Design review of a nanobody against an RNA methyltransferase

The target was an RNA methyltransferase from Desertihabitans, possibly a single domain of it.

Target sequence: MEELEDRVRATLAGHEDVREVRMFGYRCFMVGEKLRVGVGGAGGLLVRTGPERYQEALGWPGARPALMKDRPMPGWVDVDAATLGTVEALRRWVGLSLEQ

Starting nanobody, numbered sequentially along the chain: EVQLQASGGGLVQAGGSLRLSCAASGRTSSIYVVAWFRQAPGKEREFVTAIKWSDGETSYTDSVKGRFTISRDNAKNTVYLEMNSLKPEDTAVYYCATLERGFIAPVLESEYYDYWGQGTQVTVSS

Predicted structure:
Amino acid sequence: MEELEDRVRATLAGHEDVREVRMFGYRCFMVGEKLRVGVGGAGGLLVRTGPERYQEALGWPGARPALMKDRPMPGWVDVDAATLGTVEALRRWVGLSLEQ
Amino acid sequence: EVQLQASGGGLVQAGGSLRLSCAASGRTSSIYVVAWFRQAPGKEREFVTAIKWSDGETSYTDSVKGRFTISRDNAKNTVYLEMNSLKPEDTAVYYCATLERGFIAPVLESEYYDYWGQGTQVTVSS
């Protein structure tokens, strides 16, 4: 079975400036020297939404505020792995991260 | 306030090695991460590697993994970057920087870093 990291990599294959960084339990995917999405050890997805689409993204299935020491980080959401099973769901989240 | 002194750059042939140093002074107890960034002419400053101040956990961008090693000398409040198997594409000004906040997204992006050392030039000839 294809792991979420491999699926994200495949989703980003059309971008020429993708850089990957292993960061403290995350596999981070950078485009334009900005972190777009990160795959956590538990299989969930950290997603950059930016300030303009943060509230909208929080309404999408599986989204929760990304937390720093129990405080939300506006512009970032955590997405439950259980909601990322389809190509369409993953593309929607990755696409959102790239608009920023 | 933290002050950073970076040193150790130079000119080296491809395949060679250099060691960079970043000495921290001031209020170092608040540091979460020390990182190295680099900037080649005409390019954006990019993340290279980082070390967590408290426990020494490290991170590397994939293009340097296996060739570069970041470490910390606790007694000297100094971070080192050992660069081996250097390539012409490693040519850049290298900057060390410190971050006080504990979230992974800011670690990767230069704009979130609180204090910066002066750059040290690394030039790798073919």
């Amino acid at each position: 079975m294809e792991e979420l990291e491999d699926r994200v990599r495949a989703t980003l294959a059309g971008h020429e400036d993708v850089r990957e960084v292993r960061m403290f339990g995350y596999r981070c995917f950078m485009v334009g020297e900005k972190l777009r999405v990160g795959v956590g050890g538990a299989g969930g997805l950290l997603v950059r939404t930016g300030p303009e689409r943060y509230q909208e993204a929080l309404g999408w299935p599986g989204a929760r505020p990304a937390l720093m020491k129990d405080r939300p980080m506006p512009g970032w959401v955590d997405v439950d792995a259980a909601t990322l099973g389809t190509v369409e769901a993953l593309r929607r989240w990755v696409g959102l991260s790239l608009e920023q | 306030e933290v002050q950073l002194q970076a040193s150790g750059g130079g000119l080296v042939q491809a395949g060679g090695s250099l060691r960079l140093s970043c000495a921290a002074s001031g209020r170092t107890s608040s540091i979460y991460v020390v990182a190295w960034f680099r900037q080649a002419p005409g390019k954006e400053r990019e993340f290279v590697t980082a070390i967590k101040w408290s426990d020494g956990e490290t991170s590397y961008t994939d293009s340097v993994k296996g060739r570069f090693t970041i470490s910390r000398d606790n007694a000297k409040n100094t971070v080192y970057l050992e660069m081996n198997s250097l390539k012409p594409e490693d040519t850049a000004v290298y900057y060390c920087a410190t971050l006080e906040r504990g979230f992974i997204a800011p670690v990767l992006e230069s704009e979130y870093y609180d204090y910066w050392g002066q750059g040290t030039q690394v030039t790798v000839s073919s």

All structures and binding effects described here were computed, not measured, and should be read as predictions.

1. The first variant changed Arg101 to Glu and Leu108 to Val in the binder's CDR3 loop. Arg101 had rested on target Met68, and Leu108 on target Val21, Met23, Cys28, Met30 and Leu35. According to the structural model, the pair increased binding, and it became the baseline. Val108 kept all those contacts except Cys28, while Glu101 grazed target Lys69. Neither change could yet be credited alone.

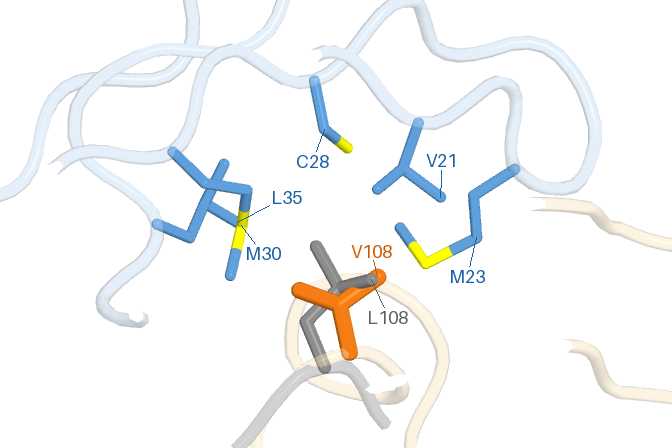
Leu108 to Val beside target Val21, Met23, Cys28, Met30 and Leu35, with the old side chain gray, the new one orange and target residues blue. In every panel, a dashed line is a polar contact in that particular model; a bond that most other predictions lack is treated as absent in the text.

2. This variant changed Ala105 to Glu in CDR3, where the alanine had brushed target Met68 and Met73. With Glu105 installed, the nanobody was predicted to be a far inferior binder, and the baseline stood. No reliable bound arrangement emerged, so contacts could not explain the loss.

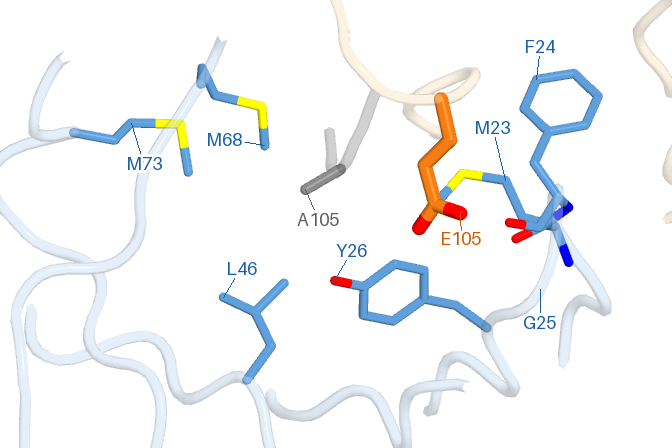
Ala105 to Glu, overlaid on the earlier pose near target Phe24, Tyr26, Met68 and Met73.

3. Phe103 to Met replaced a CDR3 ring that had no consistent target contact in the baseline. With Met103 in place, the modelled binder appeared to outbind the baseline, and the change was kept. The methionine only skimmed target Met68, too little to explain the gain.

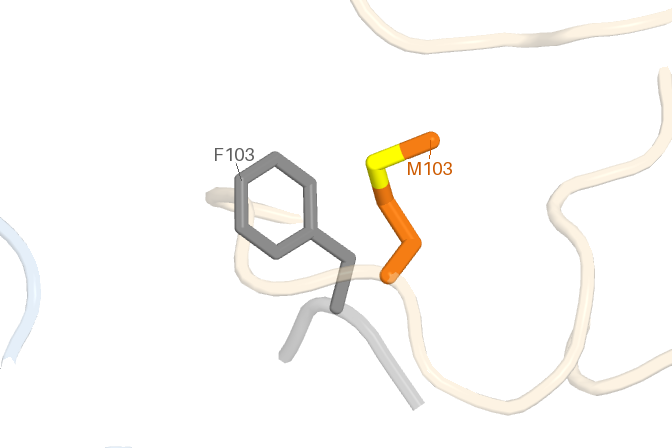
Phe103 to Met, with the old binder overlaid on the new pose and no target residue near enough to draw.

4. Ala105 to Glu was tried again, now alongside Met103, with the alanine lightly touching target Met68. Predicted binding was much weaker than for the baseline, and Ala105 stayed. The glutamate lay against target Met68 without a salt bridge, perhaps leaving its charge poorly accommodated in this background.

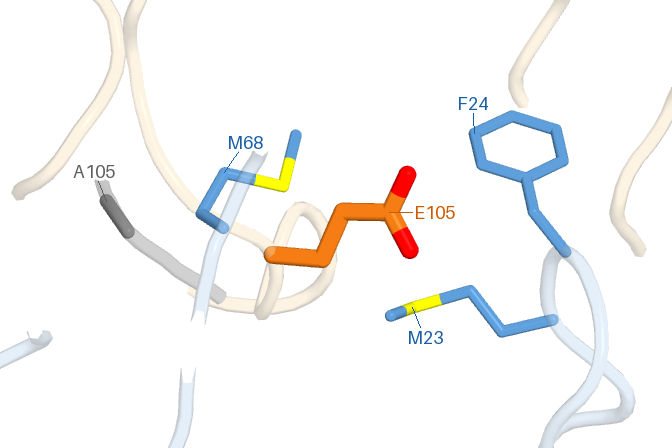
Ala105 to Glu near target Met23, Phe24 and Met68, with the old binder overlaid on the new pose.

5. Val108 to Leu restored the original CDR3 residue where valine had contacted target Val21, Met23, Met30 and Leu35. According to the model, this sharply decreased binding, so Val108 remained. Leucine regained target Cys28, but binder Tyr60 lost its backbone hydrogen bond with target Arg22, and binder Glu101 its salt bridge with target Lys69. The extra bulk may have shifted how this particular baseline sat.

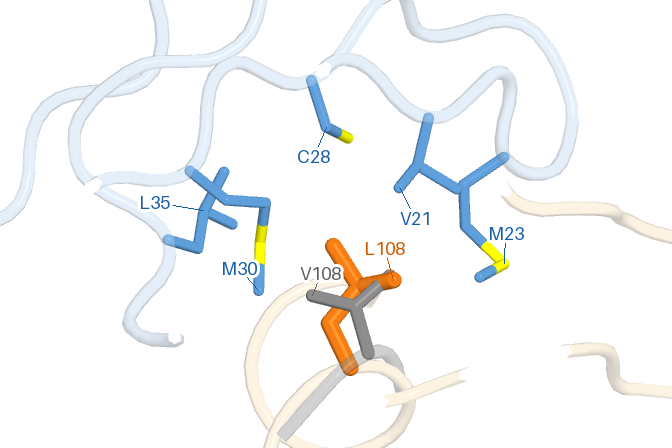
Val108 to Leu among target Val21, Met23, Cys28, Met30 and Leu35.

6. Ser59 to Gly altered a CDR2 residue that had hydrogen-bonded to the backbone of target Arg22 and touched target Phe24. With Gly59 installed, the nanobody was expected to be a superior binder, and it became the baseline. Glycine made only faint contact with target Arg22, Met23 and Phe24, while binder Ala50 reached target Met23 and binder Glu44 reached target Glu33. Removing the side chain probably allowed a closer fit.

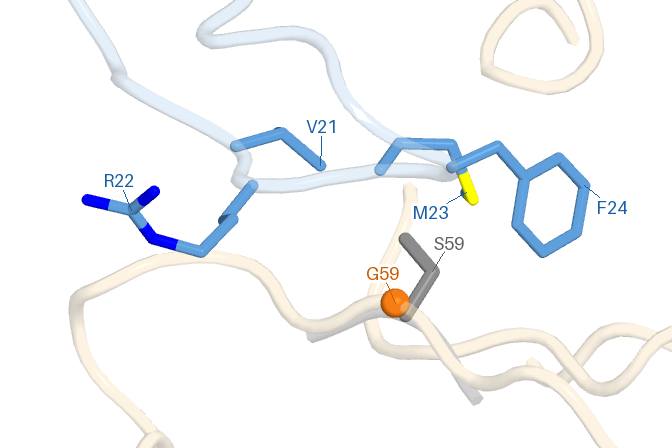
Ser59 to Gly beside target Val21, Arg22, Met23 and Phe24.

7. Tyr32 to Thr in CDR1 was paired with Ile104 to Leu in CDR3. Tyr32 had touched target Met68 and Lys69, and Ile104 target Met68, Arg71 and Met73. The modelled binder appeared to underperform the baseline, and both changes were dropped. Thr32 held no stable contact and Leu104 kept only Met68. Thinner coverage of this target loop was a plausible cause, though either change could have been responsible.

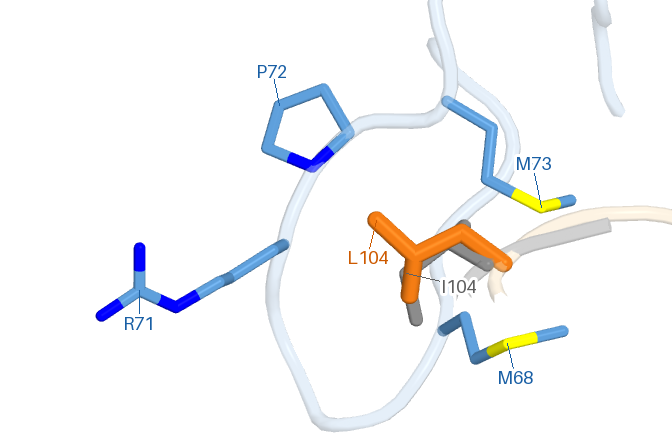
Ile104 to Leu near target Met68, Arg71, Pro72 and Met73.

8. Met103 to Phe returned the ring to a CDR3 position that had just reached target Met68. Computed binding was about the same as for the baseline, which kept Met103. The ring met target Leu46, Met68, Met73 and Trp76, but binder Tyr32 and Ile104 left Met68, and binder Gly102 lost its hydrogen bond to target Arg71. Gains and losses may have cancelled.

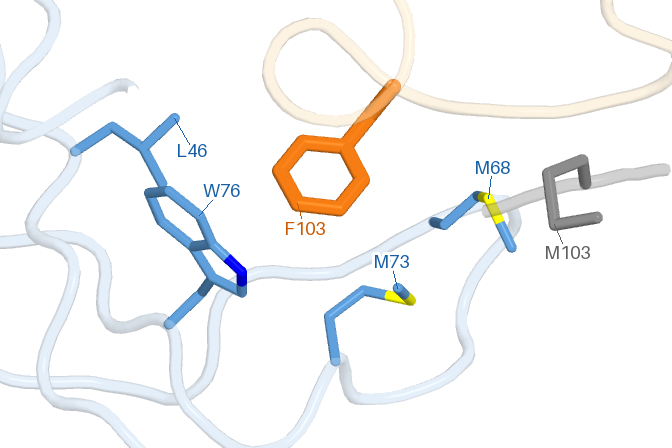
Met103 to Phe near target Leu46, Met68, Met73 and Trp76, with the old binder overlaid on the new pose.

9. Met103 to Phe was combined with Val108 to Leu. The methionine had grazed target Met68, and the valine had sat against target Met23, Met30 and Leu35. According to the model, binding was essentially unaffected, and neither change was adopted. Phe103 contacted target Leu46, Met68 and Met73, while Leu108 added target Val21 and Cys28. Leucine's earlier penalty therefore seemed to depend on context, since binder positions 59 and 103 both differed here.

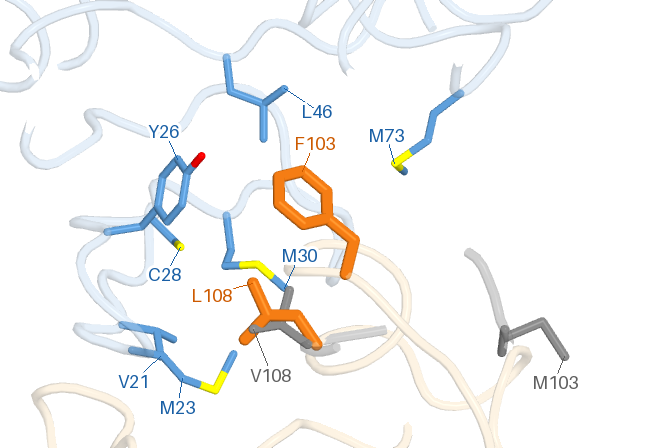
Val108 to Leu and Met103 to Phe near target Val21, Met23, Cys28, Met30, Leu46 and Met73.

10. Met103 to Phe was next paired with Ala105 to Glu. Both old residues had brushed target Met68, and the alanine also target Met73. The nanobody was predicted to be a roughly equivalent binder, and the baseline held. Phe103 touched target Met73, and Glu105 lay against target Phe24 and Tyr26. Only Gly59 distinguished this sequence from variant 2, suggesting that it permitted a fit that tolerated the glutamate.

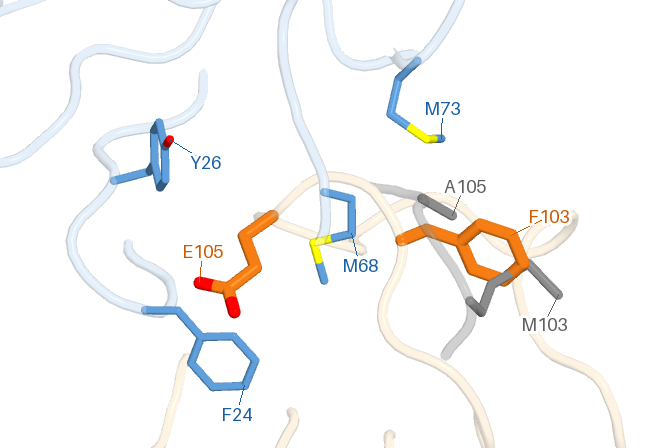
Ala105 to Glu and Met103 to Phe near target Phe24, Tyr26, Met68 and Met73, with the old binder overlaid on the new pose.

11. Thr58 to Phe in CDR2 accompanied Glu109 to Trp in CDR3. Thr58 had skimmed target Phe24, whereas Glu109 had touched target Lys34, hydrogen-bonded to the backbone of target Leu35 and formed a salt bridge with target Arg48. The modelled binder appeared to fall far short of the baseline, and neither change survived. Phe58 remained peripheral. Trp109 contacted target Lys34, Leu35, Arg48 and Trp76 without either polar bond, a likely cost, although it was not tested alone.

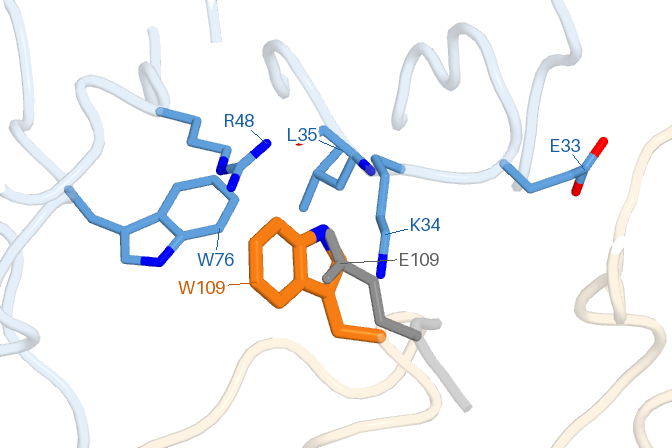
Glu109 to Trp beside target Glu33, Lys34, Leu35, Arg48 and Trp76.

12. Lys52 to Trp replaced a CDR2 side chain that had lain against target Phe24. Predicted binding was far weaker than for the baseline, so Lys52 stayed. Tryptophan reached target Met23, Phe24 and Lys69, but binder Tyr32, Val33 and Ala50 lost target Met68, Phe24 and Met23, respectively. The rigid ring may have pushed its neighbours off the target.

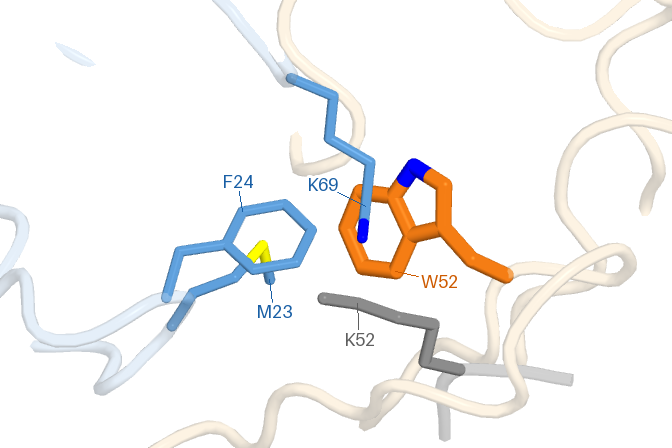
Lys52 to Trp near target Met23, Phe24 and Lys69.

13. Met103 to Phe was joined by Pro106 to Gly in CDR3. The methionine had grazed target Met68, and the proline had rested on target Trp76. According to the model, the pair increased binding, and both were carried forward. Gly106 made no lasting contact, but Phe103 engaged target Met68, Met73 and Trp76, and binder Ile104 gained target Met23 and Tyr26. Since Phe103 alone had been neutral, glycine seemed to make the difference, perhaps by freeing the loop to resettle.

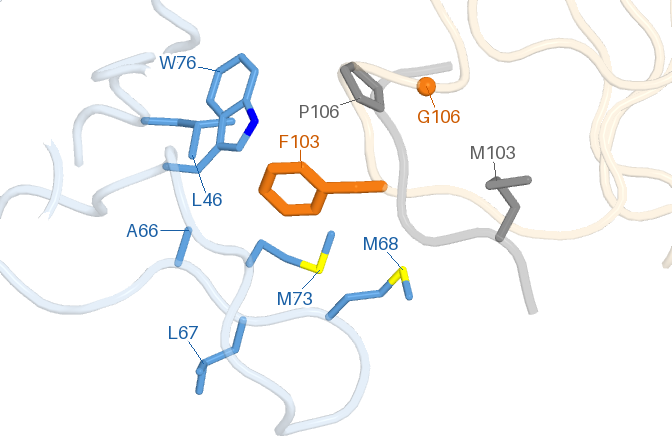
Met103 to Phe and Pro106 to Gly near target Leu46, Met68, Met73 and Trp76, with the old binder overlaid on the new pose.

14. Asp114 to Lys reversed the charge of a CDR3 residue with no regular target contact. The nanobody was expected to be an equivalent binder, and Asp114 was retained. Lysine found no steady partner either, which probably explained the indifference.

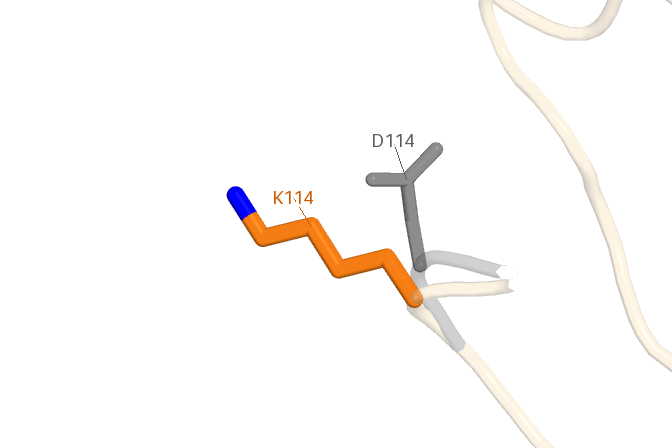
Asp114 to Lys, with no target residue near enough to draw.

15. Gly59 to Ser restored the CDR2 side chain where glycine had lightly touched target Arg22 and Met23. The modelled binder appeared to underperform the baseline by a wide margin, and Gly59 stayed. Serine hydrogen-bonded to the backbone of target Arg22 and contacted target Met23 and Phe24, yet binder Ala50 lost Met23. This mirrored variant 6, suggesting that close approach mattered more than the hydrogen bond.

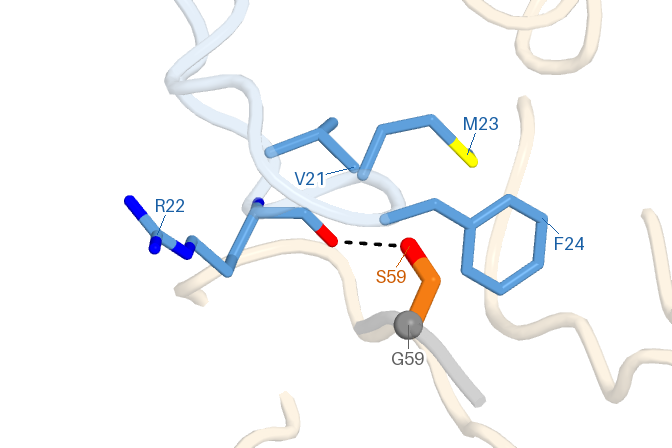
Gly59 to Ser beside target Val21, Arg22, Met23 and Phe24.

16. Ala50 to Asp in CDR2 was combined with Glu101 to Gly in CDR3. Ala50 had touched target Met23, while Glu101 had contacted target Met68 and formed a salt bridge with target Arg71. Computed binding was much weaker than for the baseline, and both were discarded. No dependable complex was obtained. A charge beside Met23 or the missing salt bridge could have contributed, but the two could not be separated.

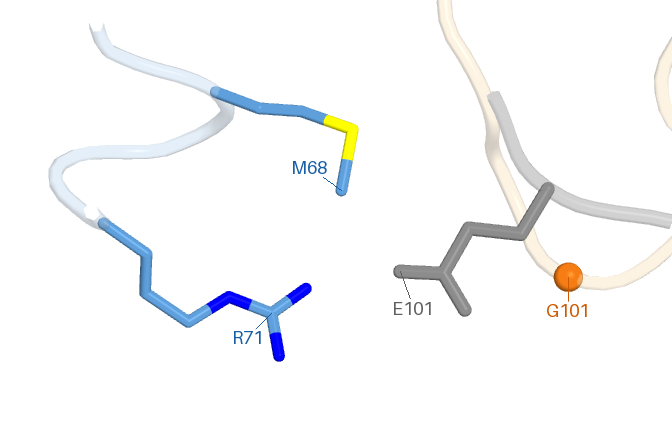
Glu101 to Gly, overlaid on the earlier pose near target Met68 and Arg71.

Variant 13 was the best design, with a confidently modelled interface and far better predicted binding than the start. Its net changes were Ser59 to Gly, Arg101 to Glu, Pro106 to Gly and Leu108 to Val.

Final sequence: EVQLQASGGGLVQAGGSLRLSCAASGRTSSIYVVAWFRQAPGKEREFVTAIKWSDGETGYTDSVKGRFTISRDNAKNTVYLEMNSLKPEDTAVYYCATLEEGFIAGVVESEYYDYWGQGTQVTVSS

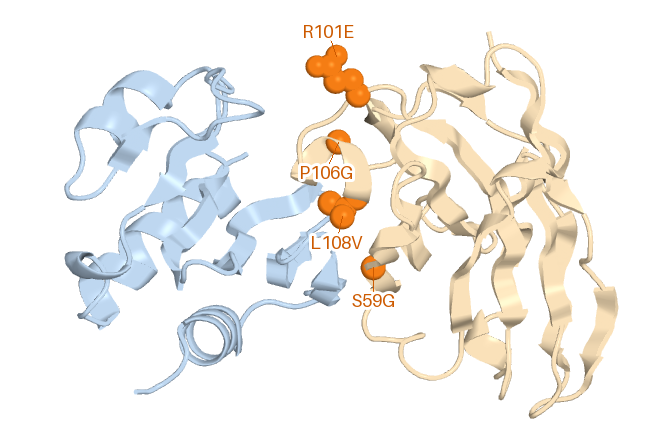
The final complex, with the target pale blue, the binder pale orange and side chains differing from the start as orange spheres.

The predictions favored a largely hydrophobic CDR3 face, with Phe103 on target Met68, Met73 and Trp76, Ile104 and Val107 around target Met23, and compact Ala105 and Val108 on target Leu35. Acidic Glu101 and Glu109 flanked it, pairing with target Arg71 and Arg48. Binder Val33, Lys52 and Glu57 surrounded target Phe24. The untested framework residues Glu46 and Tyr60 to Asp62 supplied polar bonds along the target strand from Arg19 to Arg22.

The models also favored glycine at binder position 59 and, alongside Phe103, at 106. They disfavored tryptophan at 52 and the paired changes that removed Tyr32 and Ile104, Thr58 and Glu109, or Ala50 and Glu101. Glu105 and Leu108 were at best tolerated, and only alongside Gly59 and Phe103. Overall, predicted binding tended to benefit more from giving the interface room to settle than from adding bulk.